The binder covers a surface of the 50S ribosomal protein L15 from Alphaproteobacteria made up of a lysine- and serine-bearing helix, a neighbouring strand and stretches near both ends of the chain. It is an antibody Fv that approaches mainly through CDR-H3, CDR-L1 and CDR-L2.

Target sequence: MPIHRRLPKRGFVNIFRKTYVEVNIGNVQKSIDDGRIDATKPIDTASLQSAGLVGKPKDGVRLLANGDVSAKIEIHVAGASKSAISAVEKAGGSVVLPASAASE

Starting binder: VH: QVQLPESGPRLVKPSETLSLTCSVSGESISSSKYAWTWIRQHPGKGLEWIGNILYSGITNYSPSLKTRLTISIDTSKNQFYLRLNSATAADTAVYYCARQRAYNFYNSVEISHIDVWGQGTTVTVSS VL: DIVMTQSPLSLPVTPGEPASISCRSSQSLQDYDGDNDLDWYLQKPGQSPQLLIYLAPILFSGVPDRFSGSGSGTYFTLKISRVEAEDVGVYYCMQTHQLPFTFGQGTKVEIK

Folding the sequences together gives this model.
Amino acid sequence: MPIHRRLPKRGFVNIFRKTYVEVNIGNVQKSIDDGRIDATKPIDTASLQSAGLVGKPKDGVRLLANGDVSAKIEIHVAGASKSAISAVEKAGGSVVLPASAASE
Amino acid sequence: QVQLPESGPRLVKPSETLSLTCSVSGESISSSKYAWTWIRQHPGKGLEWIGNILYSGITNYSPSLKTRLTISIDTSKNQFYLRLNSATAADTAVYYCARQRAYNFYNSVEISHIDVWGQGTTVTVSS
Amino acid sequence: DIVMTQSPLSLPVTPGEPASISCRSSQSLQDYDGDNDLDWYLQKPGQSPQLLIYLAPILFSGVPDRFSGSGSGTYFTLKISRVEAEDVGVYYCMQTHQLPFTFGQGTKVEIK
Repeated sequence: MPIHRRLPKRGFVNIFRKTYVEVNIGNVQKSIDDGRIDATKPIDTASLQSAGLVGKPKDGVRLLANGDVSAKIEIHVAGASKSAISAVEKAGGSVVLPASAASE
Repeated sequence: QVQLPESGPRLVKPSETLSLTCSVSGESISSSKYAWTWIRQHPGKGLEWIGNILYSGITNYSPSLKTRLTISIDTSKNQFYLRLNSATAADTAVYYCARQRAYNFYNSVEISHIDVWGQGTTVTVSS
Repeated sequence: DIVMTQSPLSLPVTPGEPASISCRSSQSLQDYDGDNDLDWYLQKPGQSPQLLIYLAPILFSGVPDRFSGSGSGTYFTLKISRVEAEDVGVYYCMQTHQLPFTFGQGTKVEIK
């Protein structure tokens, strides 16, 4: 249990940790600028694969904050850093994450 | 726009319970995006985080106050509350309600910055 | 508890000149994604605090860009590139890395 960091939703640390493919928001923006991603539609793992940002998606994509984003996007990822969520929200977009285990 | 007015008695006698209400307006208190927070500021001094509550009822308390502190939420009234038992003169302060950003991840909730503050209410604990 | 130490505690300033405030934490505030769990607040005279910088160095919406944050880990700096009269008040850093969340002691900024 990662008690020293925040409010865990479970009593035990999950020792079967997920393996994410990391994607930085700046590379998403570059792919939009290059026309490899259509920012007017929700961006998901398939969009990121088609743009060449993701090969095998493993347990999903984790969005990180390196670089800048100016496009208003709705992006669906398995995880994200707080700073990546902030960057997307400042551009007017949203980051959509999987439903919380507690909300099941 | 979101506003967080505090209300409650301004004078509390020693050993009695300090009770405050925060009435959230401009949005629903049921949002999973936020934790609802109490902060206080002693006369001429800095800020002290007291505790918070999520819409789910999960609470976090400052260890220094935990044995006397109850924070509760009423989603139907869009309010959250502070109760501090056995008040002493050391509890004299300006009390702020506040909104903290909560990031909901699959296995955790991470509490972050305060983006909205109430106007504050002064509570004096005195005979 | 993570102890937050601000310097200086009092900062007389001249309008138009730069100002700098530092904040040091007793433990690293960097999380596993590289985010800094450090915010800056300003409490103007007679007002409630207001957010300036969160997850340092991210500037909060509507805050003038003469404010900037820098630093990582255990040492952080808030800078004002050109101080204005409306910038007077007490500046606080706050950590949200671990419970209980803690503030620095404050830095009082006032016009010389």

Every structure here is computed, and every verdict on binding is a prediction rather than a measurement. Heavy- and light-chain residues carry the prefixes H: and L:, while target residues have none. Numbering runs sequentially along each chain and follows no antibody scheme. Each step modifies the running best, initially the starting binder.

Step 1 combines H:Y106E, L:Y32F and L:Y54S, and predicted affinity falls. In CDR-H3, H:Y106 rests against A99 and A101, whereas the glutamate forms a salt bridge with K18. The framework residue L:Y54 loses its contact with S86 on becoming serine, L:Y32 has only a glancing contact to lose, and the binder shifts. The new charge pair apparently does not make up for the lost packing, and the changes are dropped.

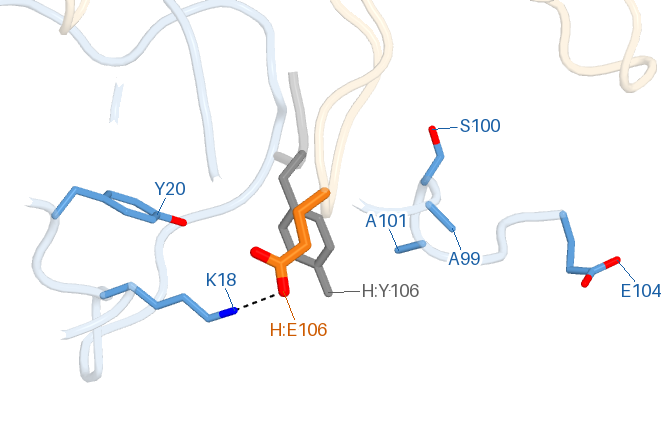
H:Y106E near K18, A99 and A101, with the old side chain in gray, the new one in orange and target residues in blue. In every panel, a dashed line is a polar contact in that particular model; the text counts only contacts that most of the models share.

Step 2 introduces H:S108E, L:D35Y and L:Y54H, a set predicted to be very harmful. L:D35 in CDR-L1 normally hydrogen-bonds to the backbone of K82 and S83 and to the S83 side chain. A small carboxylate suits the start of a helix, where backbone amides are exposed, and tyrosine is unlikely to reproduce that fit. However, the variant cannot be placed reliably, and the other changes may contribute.

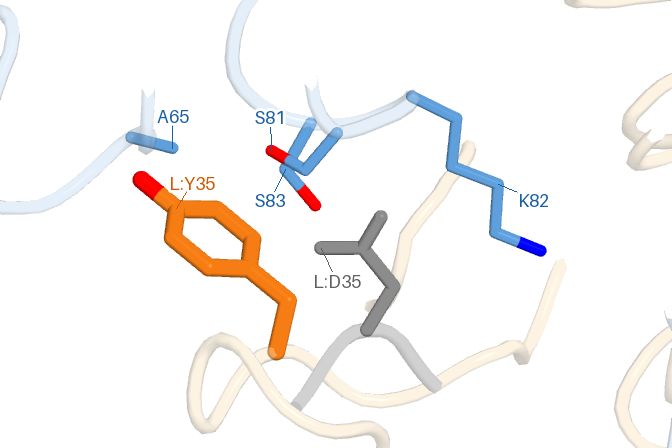
L:D35Y with target residues S81, K82 and S83.

With H:Y106W, H:E110I and L:L55E in step 3, predicted affinity decreases sharply. In the running best, H:E110 forms salt bridges with R6 and K82, L:L55 lies against K82, and H:Y106 meets the target's C-terminal alanines. No dependable binding arrangement emerges for the variant, so the loss cannot be traced to any one of these sites.

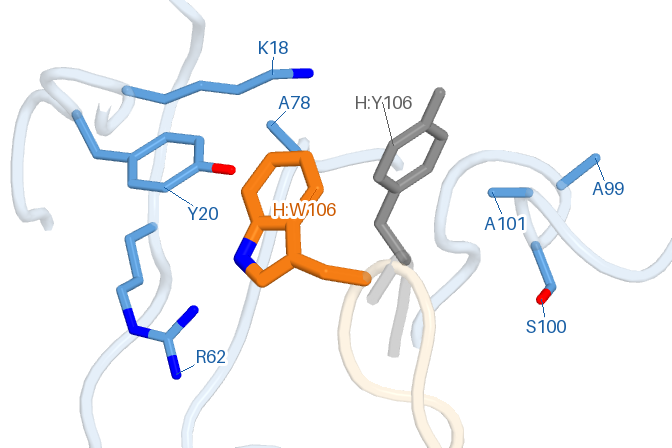
H:Y106W laid onto the earlier design's pose, near K18, Y20, A99 and A101.

Step 4 makes the changes H:V109K, L:D35S and L:I58N, and predicted affinity falls steeply. Beforehand, H:V109 pairs its backbone with L7 and touches K9, while both light-chain residues contact S83. The variant's position is uncertain. A lysine beside K9 may be repelled, and serine may hold the helix start less well than aspartate, but neither effect is isolated.

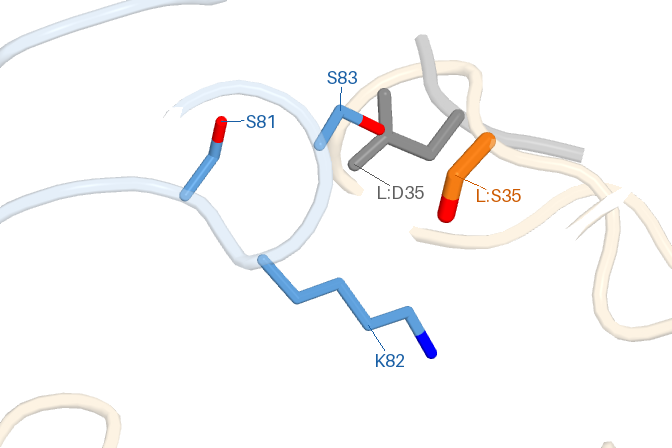
L:D35S beside S81, K82 and S83.

The single change H:Y103R in step 5 is predicted to be very harmful. This CDR-H3 tyrosine lies against K82 and I85, and with arginine the complex is no longer modelled with confidence. A ring plausibly suits the hydrocarbon parts of those side chains, whereas arginine brings positive charge next to a lysine.

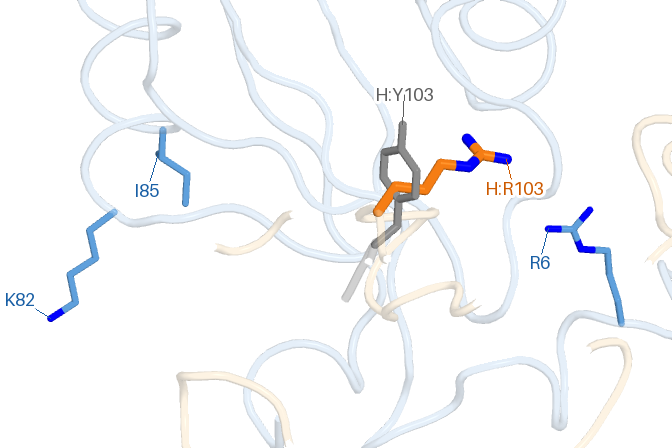
H:Y103R with R6, K82 and I85.

Step 6, H:E110R, leaves predicted affinity about the same. The glutamate's salt bridges with R6 and K82 disappear, the arginine only grazes K82, and the binder repositions. These bridges therefore seem dispensable, which suggests that their loss alone does not explain step 3. The change is not kept.

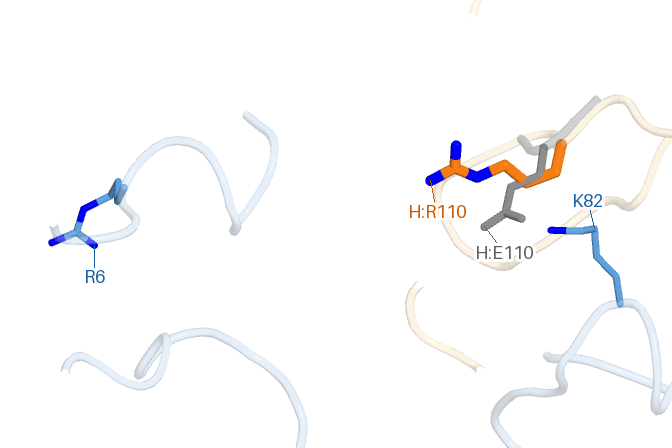
H:E110R alongside R6 and K82.

Step 7 tests L:D37W, and predicted affinity decreases greatly. The aspartate, in CDR-L1, forms a salt bridge with K82, while the tryptophan variant has no reliable placement. Lost charge, added bulk or both could be responsible. The starting binder remains the running best.

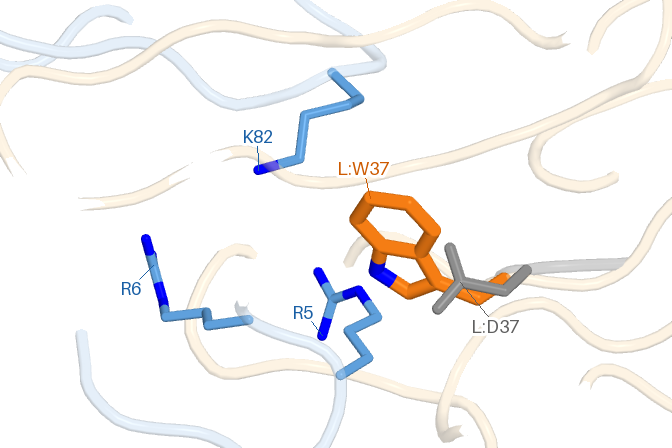
L:D37W near R5, R6 and K82.

In step 8, H:I58R is predicted to be helpful. Neither isoleucine nor arginine at this CDR-H2 position touches the target consistently, so its contacts do not explain the gain. The variant becomes the running best, and H:I58R is carried forward.

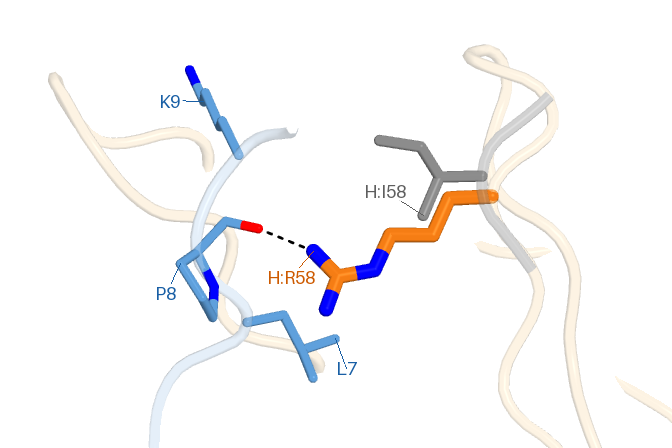
H:I58R with target residues L7, P8 and K9.

Step 9 introduces H:Y103A, and predicted affinity falls. In the running best, the tyrosine covers K82 and I85 and also hydrogen-bonds to S86. Alanine scarcely reaches I85, the binder shifts, and H:F105 loses its own packing against K82 and I85. New contacts from H:S112 to K82 and from L:Y54 to S86 appear insufficient to compensate. Together with step 5, this suggests that the ring both covers the helix and helps position its aromatic neighbour, and the tyrosine stays.

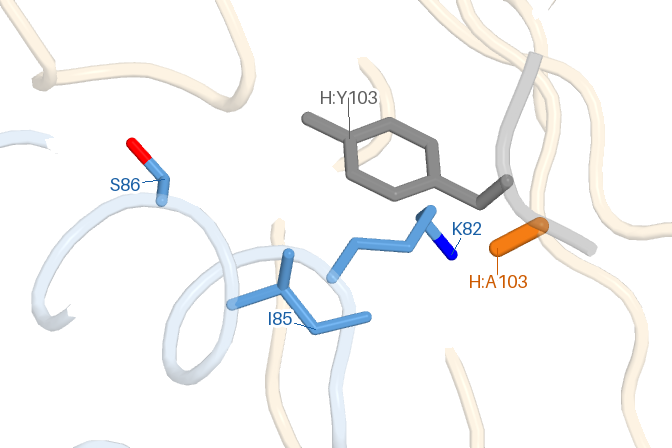
H:Y103A beside K82, I85 and S86.

Step 10 brings together H:Y106I, L:Q30V and L:Y32R, which are predicted to be harmless but offer no gain. The tyrosine's packing and backbone hydrogen bond with A101 give way to faint contacts with P98 and A99. Neither light-chain position engages the target before or after. The A101 contact thus seems to matter little in this combination, and the running best is unchanged.

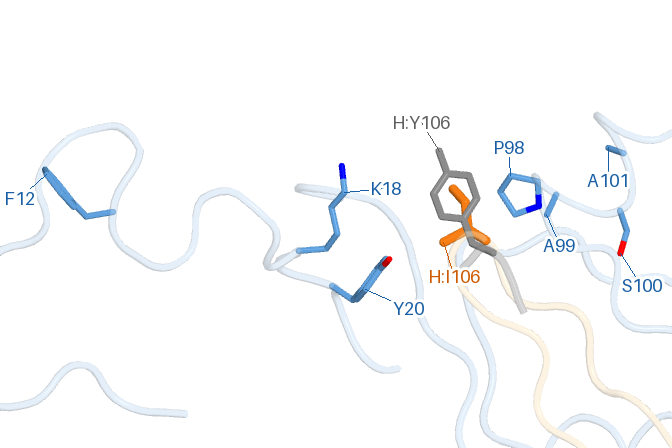
H:Y106I near P98, A99, S100 and A101.

L:D31S, in step 11, is predicted to be harmful. The CDR-L1 aspartate pairs with K82, whereas serine makes no lasting contact. Because the change is made alone, the lost salt bridge is the likely cause, and the aspartate is retained. Comparison with step 6 suggests that the acidic partners of K82 are not equally important.

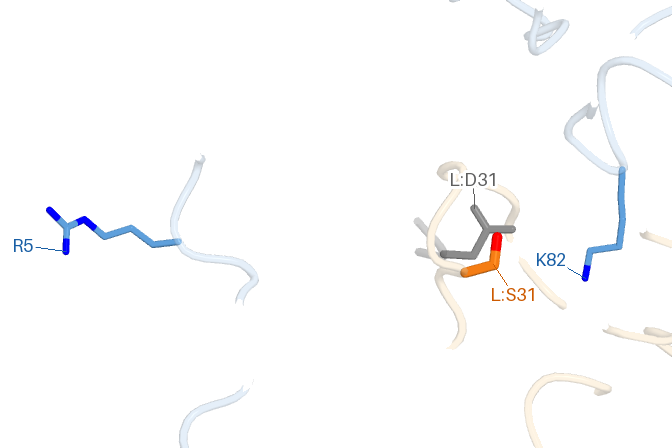
L:D31S with R5 and K82.

Step 12 applies H:S30T, H:N107Y and H:I111F, and predicted affinity rises. The new CDR-H3 tyrosine lies against the loop residue K18, where asparagine had no stable contact. The other two positions stay clear of the target. The binder also shifts, and L:Y54 takes over the hydrogen bond to S86 from H:Y103. Packing a ring along the lysine is a plausible source of the gain, although no variant isolates it. All three changes enter the running best.

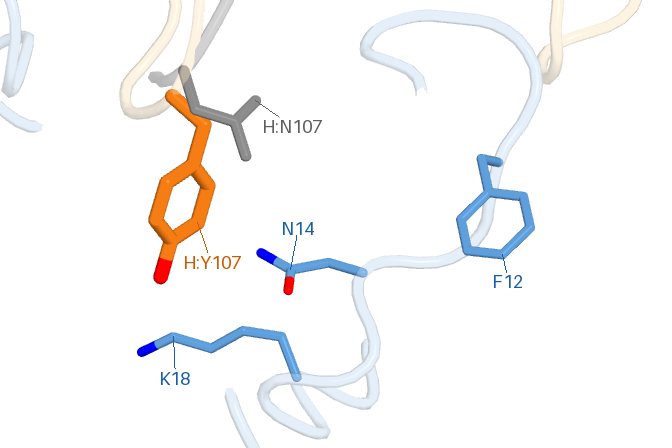
H:N107Y near F12, N14 and K18.

After H:F105L, H:Y107L and L:D31G in step 13, predicted affinity decreases sharply. H:F105 sits against K82, I85 and L97, but leucine only brushes A80, I85 and L97. The leucine replacing H:Y107 leaves K18, and glycine removes a salt bridge to K82. Step 11 suggests that the missing aspartate accounts for part of the loss, and reduced aromatic packing probably adds to it. The set is discarded.

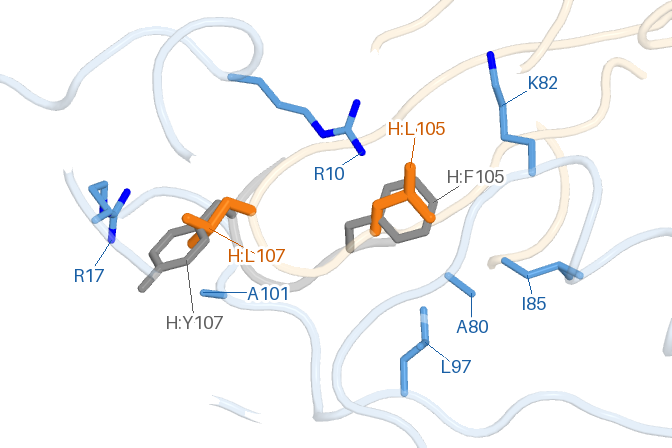
H:F105L and H:Y107L with A80, K82, I85, L97 and A101.

Step 14 combines H:Y106F, H:Y107R and L:D35E, and is predicted to be harmful. Phenylalanine preserves the contacts with A101, and glutamate keeps the hydrogen bonds at the helix start while adding one to S81. Arginine, however, does not contact K18, and in the shifted complex L:D33 no longer lies against L64. Like charges may keep the arginine away from K18, and the longer glutamate may displace CDR-L1, but the effects cannot be separated.

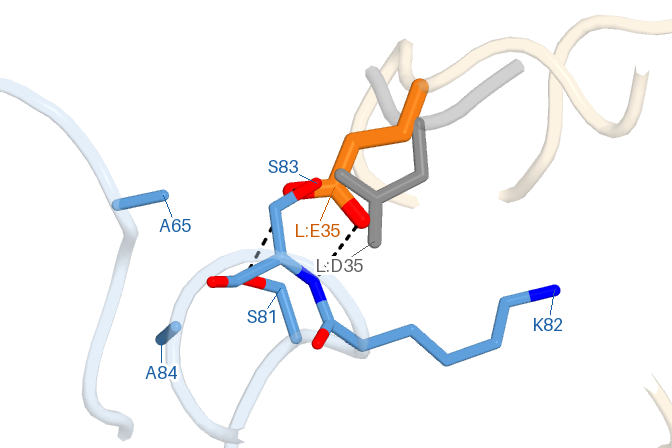
L:D35E beside S81, K82, S83 and A84.

The best design overall comes from step 12. It carries H:S30T, H:I58R, H:N107Y and H:I111F, has a confidently modelled interface, and exceeds the starting binder in predicted affinity.

Final binder: VH: QVQLPESGPRLVKPSETLSLTCSVSGESITSSKYAWTWIRQHPGKGLEWIGNILYSGRTNYSPSLKTRLTISIDTSKNQFYLRLNSATAADTAVYYCARQRAYNFYYSVEFSHIDVWGQGTTVTVSS VL: DIVMTQSPLSLPVTPGEPASISCRSSQSLQDYDGDNDLDWYLQKPGQSPQLLIYLAPILFSGVPDRFSGSGSGTYFTLKISRVEAEDVGVYYCMQTHQLPFTFGQGTKVEIK

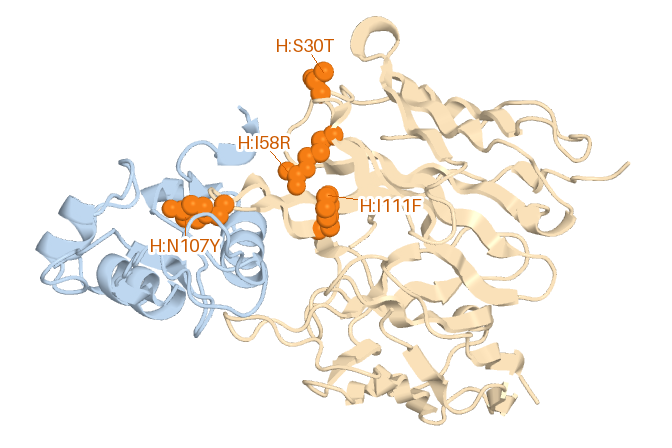
The whole final complex, with the target in pale blue, the binder in pale orange and side chains that differ from the start as orange spheres.

The predictions favor a binder that surrounds K82 and its helix with acidic and aromatic side chains. Aspartates at L:D31 and L:D37 pair with the lysine, L:D35 hydrogen-bonds to the helix start, and the rings of H:Y103 and H:F105 cover K82 and I85, with the latter reaching L97. Single changes support the roles of L:D31, L:D37 and H:Y103, while the evidence for L:D35, H:F105 and a tyrosine at H:107 against K18 comes from combinations. Arginine at H:58 is also favored, for no evident structural reason. Salt bridges from L:D33 to R62 and from H:R101 to E89 flank this core but are untested, and H:Y106 and H:E110 appear to tolerate some substitution. The predictions argue against replacing the light-chain partners of K82 with neutral or bulky residues, and against exchanging the rings on the helix for smaller or positively charged side chains.